Binding a helix and loop on thioredoxin with a nanobody

A surface that mixes aliphatic side chains with polar groups poses a double problem: a binder has to shield the hydrocarbon from water without leaving buried hydrogen-bonding groups unpaired. Our site, a helix and the adjoining loop on a thioredoxin from Campylobacterota, is such a surface. All structures and binding outcomes here are computed, and none is measured.

Target sequence: MKKITISLILIVLTLLAHDFGNVPEKKLSQIKKDRPLMVMIGKTHCIWCDSMAPQIKEIKEQYPKTVIYYMNVDKAPLDAINNNISELPVQLFYDKNGKEVARHVGYINKKGLLEYLRKYGVLVE

Starting nanobody: EVQLVESGGGLVQAGGSLRLSCVASGITISNAVMAWYRQPPGNERDWVATIFGSLEFYADSVKGRFTVSRDNAKNTLYLQMNSLEPEDTATYYCWDLNRKIWGQGTLVTVSS

Here is the predicted structure of the unmutated complex.
């Protein structure tokens, strides 16, 4: 019983790794920035990015009108360079005019991320 | 005066290895976007690899064979090239994207 339970937990964790749910993946240069939005910047095999993925998935599920994108820097190296992404993860916040109004570098949990989303007008309740 | 000086090029057999160096003077590269480009004979310069902070990016043609790294104490950028192929023959250039400065290049010839 414990062997089966351990295997199921490992399988579930593997299946949930890097799962952002309904958050679309796009390059920063391809995102139309005509509304307040957040972009989560990460890559595969990034522990802190993987730790944030389920929390961002929960936010998107709870606030489906809130606009969030994910960008994988390995698929978009020029976008990362042009936007000064030198560490991971990063969360970029844009206003309705496409201006970057804030960024956070590093891990931040769901509670802290919701505070940013509210502060910069991205959260749609 | 800001300079980037590449070294470590030469003639090597296919399957061999070389390490290129790019020594920077007059600037500190620790906060810079640093890259390697290469120009095959008769062709344009092609991007090879970039290092920015803790991130490394590679062209598909060199992934798994080449490694870019930086020694901040020596103010030096490196390119470790393994499993070299004849199509890797080129003049290799160091690039500082922030200052838009090229090095003079170092020639790598890979023979079959």
């Amino acid at each position: 019983m414990k062997k089966i339970t351990i295997s199921l937990i490992l399988i579930v964790l593997t299946l949930l790794a890097h799962d952002f749910g309904n958050v679309p993946e796009k390059k920063l240069s391809q995102i139309k920035k005509d509304r307040p939005l957040m972009v989560m910047i990460g890559k595969t095999h990034c522990i802190w990015c993987d730790s944030m993925a389920p929390q961002i998935k929960e936010i998107k599920e709870q606030y489906p009108k809130t606009v969030i994108y994910y960008m994988n820097v390995d698929k978009a190296p020029l976008d990362a360079i042009n936007n000064n992404i030198s560490e991971l993860p990063v969360q970029l916040f844009y206003d309705k005019n496409g201006k970057e109004v804030a960024r956070h570098v590093g891990y931040i949990n769901k509670k802290g991320l919701l505070e940013y989303l509210r502060k910069y007008g991205v959260l749609v309740e | 005066e800001v300079q980037l000086v590449e070294s470590g090029g030469g003639l090597v057999q296919a399957g061999g290895s070389l390490r290129l160096s790019c020594v920077a003077s007059g600037i500190t590269i620790s906060n810079a976007v640093m890259a390697w480009y290469r120009q095959p004979p008769g062709n344009e310069r092609d991007w090879v690899a970039t290092i920015f902070g803790s991130l490394e990016f590679y062209a598909d043609s060199v992934k798994g064979r080449f490694t870019v790294s930086r020694d901040n104490a020596k103010n030096t950028l490196y390119l470790q090239m393994n499993s070299l192929e004849p199509e890797d023959t080129a003049t290799y250039y160091c690039w500082d994207l922030n200052r838009k400065i090229w090095g003079q290049g170092t020639l790598v010839t890979v023979s079959s």

Numbering runs sequentially along each chain and follows no antibody scheme. In the starting model, binder residues V33 in CDR1 and T50 in CDR2 rest on I81 of the target helix. Further along CDR2, F52, S54 and L55 meet the target loop, and F57 lies against the helix. This design is the current lead as we begin, and every swap is made in the binder.

1. The predicted binding outcome for F52I, compared with the current lead, is a wash. Binder F52 covers target N84, I85 and S86, while isoleucine keeps N84 and S86 but lets go of I85. Elsewhere, binder W47 gains target L78 and I81, binder L55 gains target E87, and binder V33 leaves I81. These shifts may offset one another, and the swap is not kept.

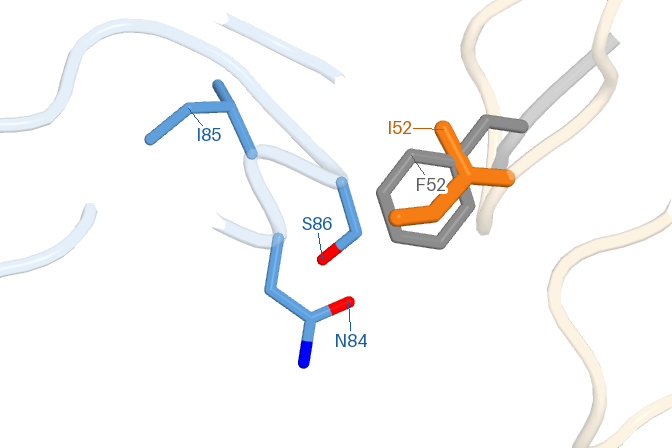
F52I beside target N84, I85 and S86, with the old side chain in gray, the new one in orange and target residues in blue. Dashes in these pictures mark polar contacts in a single prediction; the text goes by what most predictions agree on, which may be fewer bonds.

2. Binding under F52Y with F57R is predicted to be severely impaired. In the lead, F52 lies on the target loop and F57 on target V73, P77 and I81, but the variant cannot be placed reliably. A charge on that nonpolar patch is a plausible cause, though this pair alone cannot assign blame.

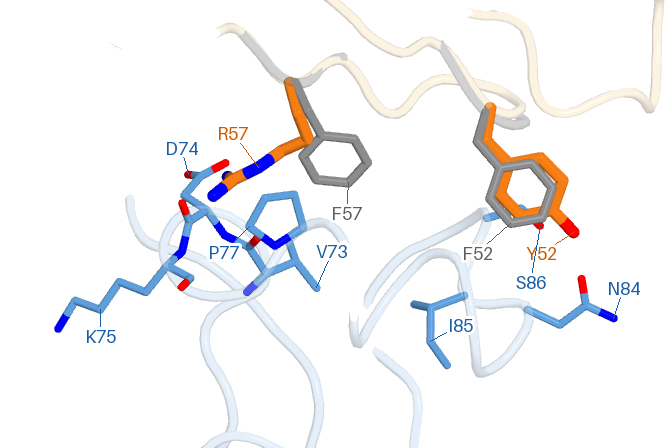
F52Y and F57R laid onto the earlier design's pose, near target V73, P77, N84, I85 and S86.

3. Should the binder carry G53S, its affinity is expected to fall sharply. G53 only grazes target S86, yet serine leaves no dependable bound arrangement. The binder's turn may need glycine's small size or its unusual backbone angles.

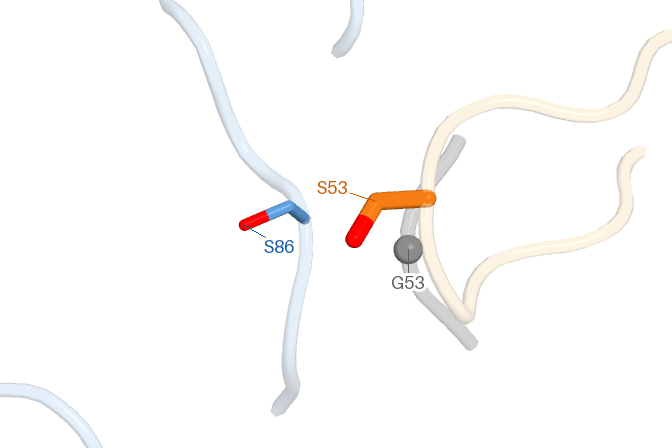
G53S next to target S86.

4. In the F52Y variant, modelled recognition of the target is about unchanged. Tyrosine keeps phenylalanine's contacts with target N84, I85 and S86 and adds I81, which binder T50 and F57 cease to touch. The lead stays, but this tolerance points to F57R as the likelier problem in variant 2.

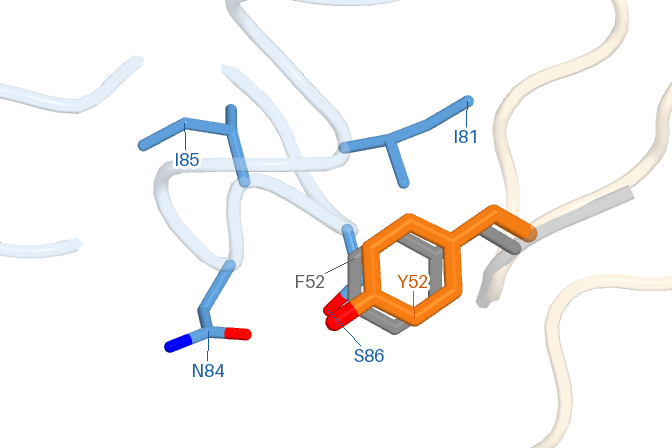
F52Y with target I81, N84, I85 and S86.

5. Against the current lead, F52Y with L55D likely loses heavily on predicted binding. The lead's F52 and L55 share the target loop, with the leucine on target I85, S86 and L88, whereas the variant finds no convincing fit. Since F52Y alone is tolerated, suspicion falls on aspartate, whose charge is costly to bury among aliphatic groups.

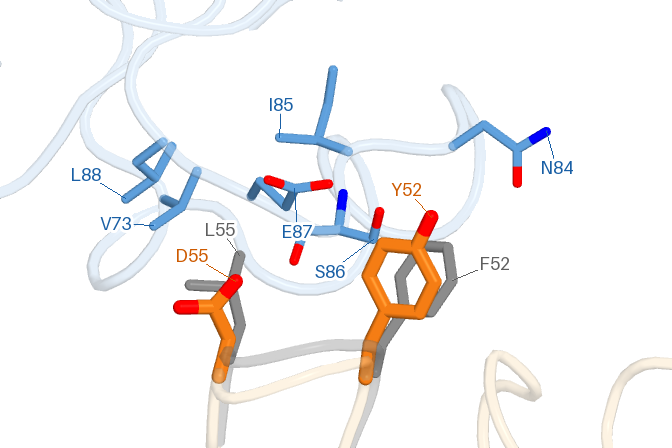
F52Y and L55D laid onto the earlier design's pose, near target V73 and N84 through L88.

6. For S54D with F57L, the computed outcome is a large loss. The lead has a backbone-to-backbone hydrogen bond from S54 to target S86 and sets F57 on the helix, but the variant's position is uncertain. Aspartate could in principle keep a backbone bond, so any harm it does may come from charge or altered loop shape.

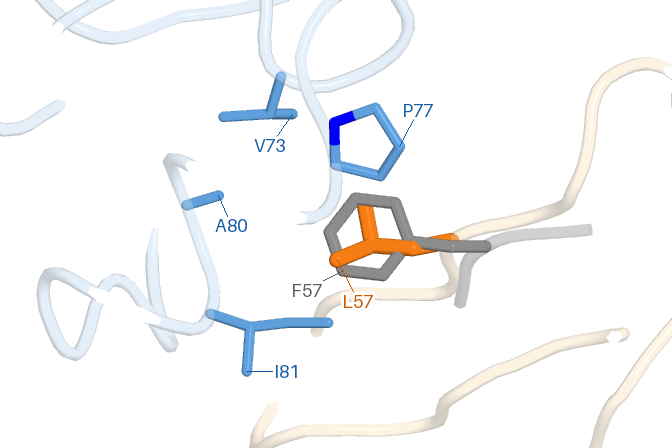
F57L with target V73, P77, A80 and I81.

7. Under T28S with F52W, predicted binding is badly impaired. T28 in CDR1 has no stable target contact, while F52 sits on target N84, I85 and S86. No trustworthy complex emerges for the variant. An oversized indole is the natural suspect, but neither swap is tested alone.

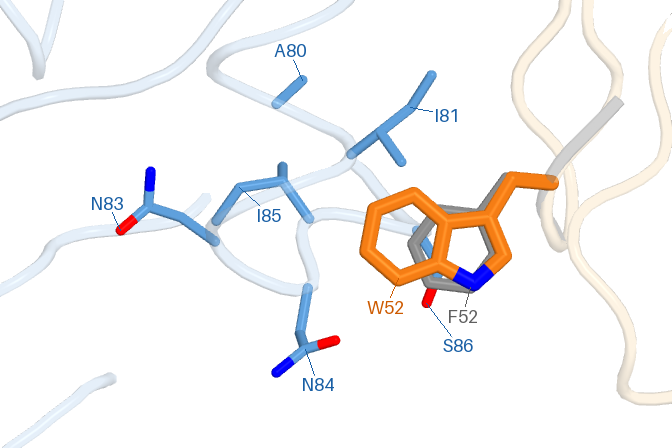
F52W among target A80, I81 and N83 through S86.

8. Should the binder carry F57L alone, its affinity is expected to fall. The phenyl ring spans target V73, P77 and I81, and with leucine the model loses its clear placement. Hydrophobicity alone seems insufficient, perhaps because this patch needs a broad, flat partner. The loss is milder than in variant 6, suggesting that S54D adds harm there.

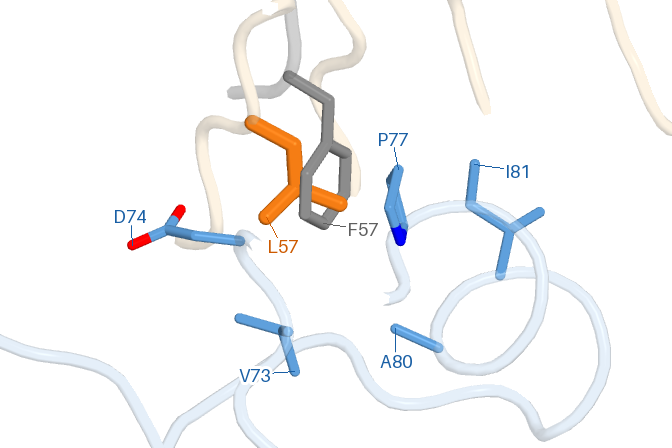
F57L facing target V73, D74, P77, A80 and I81.

9. In the variant with E56T and L97R, predicted recognition is better. Neither side chain at binder position 56 makes a lasting target contact. In CDR3, L97 merely brushes target I81, whereas R97 lies against it and hydrogen-bonds to target N82. Arginine's hydrocarbon stem and polar tip suit these neighbours, although E56T may also contribute. Both swaps are carried forward in the new lead.

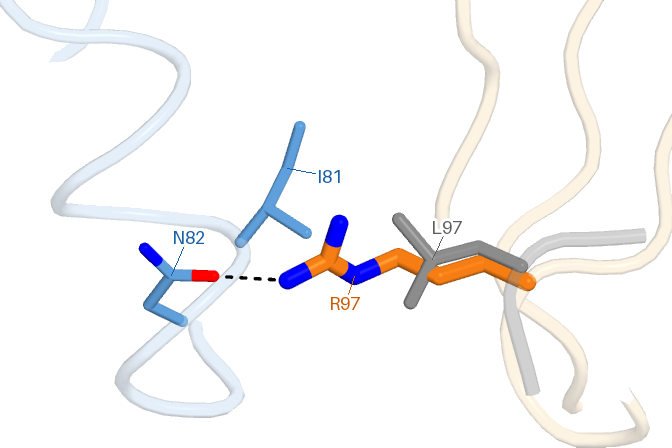
L97R beside target I81 and N82.

10. Against the current lead, V33F likely ties on predicted binding. Both side chains touch target I81. Binder W47 gains target L78 and I81, and binder F57 gains target A80, but binder R97 loses its I81 contact and its bond to target N82. The larger ring seems to trade contacts without net benefit, and it is not kept.

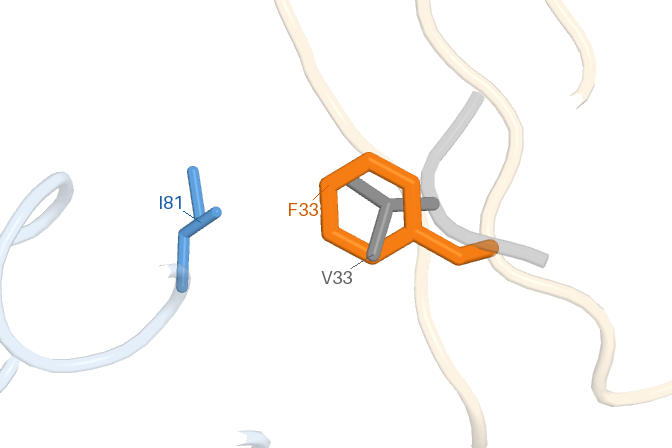
V33F next to target I81.

11. The predicted binding outcome for F57W is a large gain. F57 rests on target V73, P77 and I81, while W57 covers P77, A80 and I81 and hydrogen-bonds to the V73 backbone. The indole probably succeeds by combining a wide nonpolar face with an NH donor. Binder L55 also reaches target V73. Binder R97 loses its bond to target N82, so that bond appears dispensable here. F57W joins the current lead.

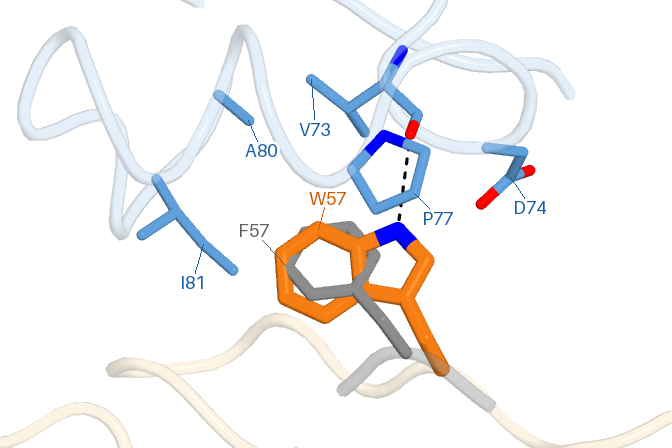
F57W with target V73, D74, P77, A80 and I81.

12. Modelled binding under L55W with R97T is greatly impaired. In the lead, L55 nestles among target V73, I85, S86 and L88, and R97 leans on target I81. The variant has no well-defined binding mode. Tryptophan may crowd the leucine's niche, or threonine may be too short to reach I81, and the effects cannot be separated.

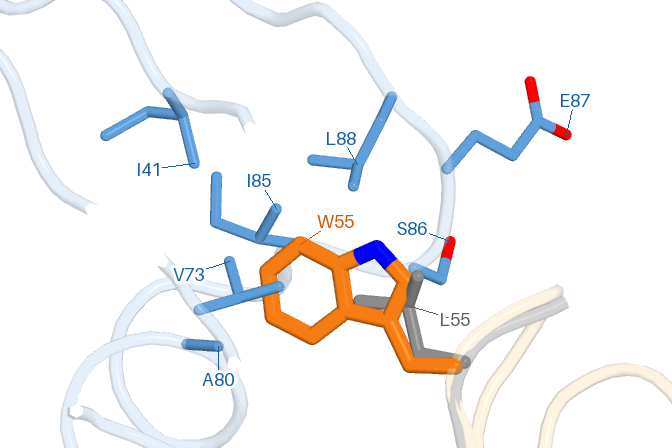
L55W laid onto the earlier design's pose, near target I41, V73, A80 and I85 through L88.

13. Should the binder carry G53S and R97Q, its affinity is expected to drop steeply. The lead's G53 skims target S86 and its R97 touches target I81, but the variant is too uncertainly placed to read contacts. G53S alone is damaging in variant 3 and could account for this result, so we learn little about glutamine.

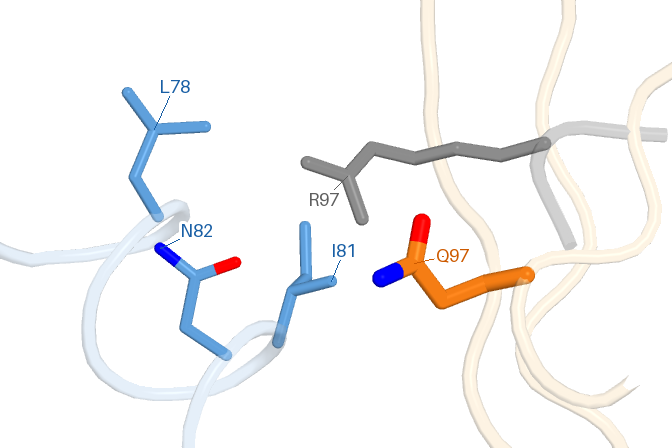
R97Q near target L78, I81 and N82.

14. In the F52L variant, computed recognition is far poorer. F52 now contacts target I81, N84, I85 and S86, and leucine retains all but I85. Yet isoleucine also gives up I85 in variant 1 and ties, so that contact alone does not explain the loss. Side-chain shape or the changed lead may matter.

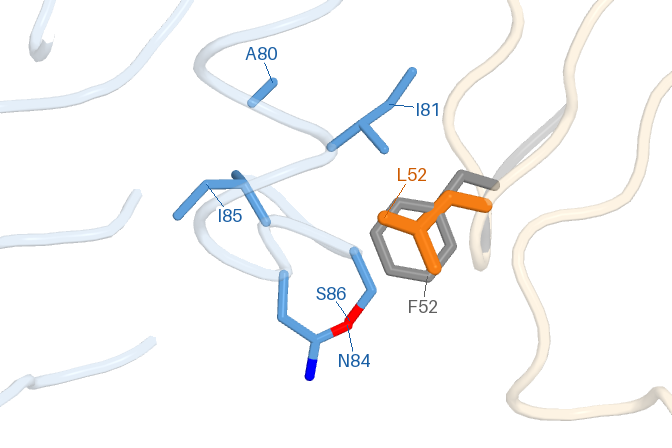
F52L with target A80, I81, N84, I85 and S86.

15. Against the current lead, F52P likely loses on predicted binding by a wide margin. The phenyl ring that bridges target I81 and the loop is gone, and no credible complex remains. Proline offers little reach and constrains the backbone, which may distort CDR2.

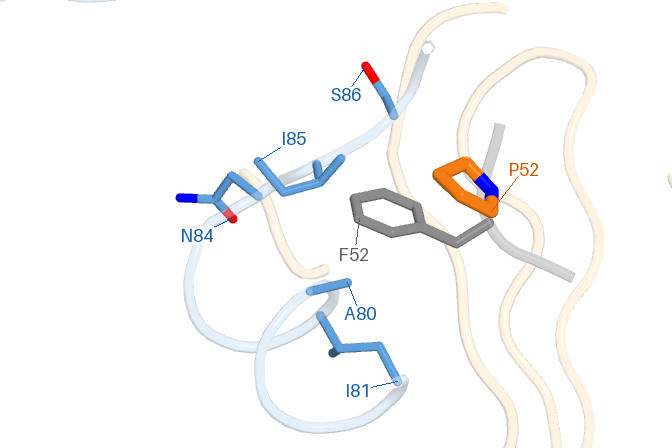
F52P near target A80, I81, N84, I85 and S86.

16. For F52L with L55D, the modelled outcome is a large loss. The lead's F52 and L55 both touch target I85 and S86, while the variant settles into no reliable position. F52L is already harmful alone, and aspartate probably suits its nonpolar surroundings no better than in variant 5.

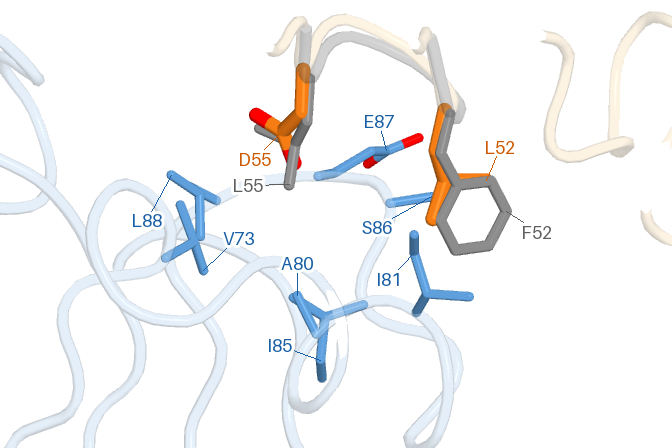
F52L and L55D laid onto the earlier design's pose, near target V73, I81, I85, S86 and L88.

The best design overall is variant 11, which carries E56T, L97R and F57W. It is predicted to bind far better than the starting nanobody, and its interface is modelled with confidence.

Final sequence: EVQLVESGGGLVQAGGSLRLSCVASGITISNAVMAWYRQPPGNERDWVATIFGSLTWYADSVKGRFTVSRDNAKNTLYLQMNSLEPEDTATYYCWDRNRKIWGQGTLVTVSS

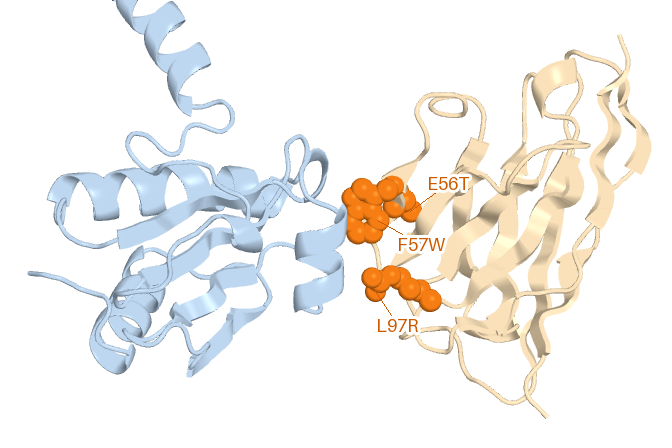
The whole final complex, with the target in pale blue, the binder in pale orange and side chains that differ from the start as orange spheres.

The predictions favor a binder whose CDR2 carries the interface. At binder position 57 they favor tryptophan, which covers target P77, A80 and I81 while bonding to the backbone of target V73. At 55 they favor leucine, a medium-sized nonpolar group among target V73, I85 and L88. At 52 they favor phenylalanine across helix and loop, with tyrosine and isoleucine tolerated in the starting design. They also favor keeping binder G53 and S54, where the backbone pairs with target S86. Outside CDR2, binder V33 and R97 rest on target I81, though the gain with R97 is seen only together with T56.

The clearest swaps to avoid, each predicted to weaken binding on its own, are G53S, F57L, F52L and F52P. Charged side chains at binder positions 54, 55 and 57, and tryptophan at 52 or 55, also look unfavorable, but that evidence comes only from paired swaps.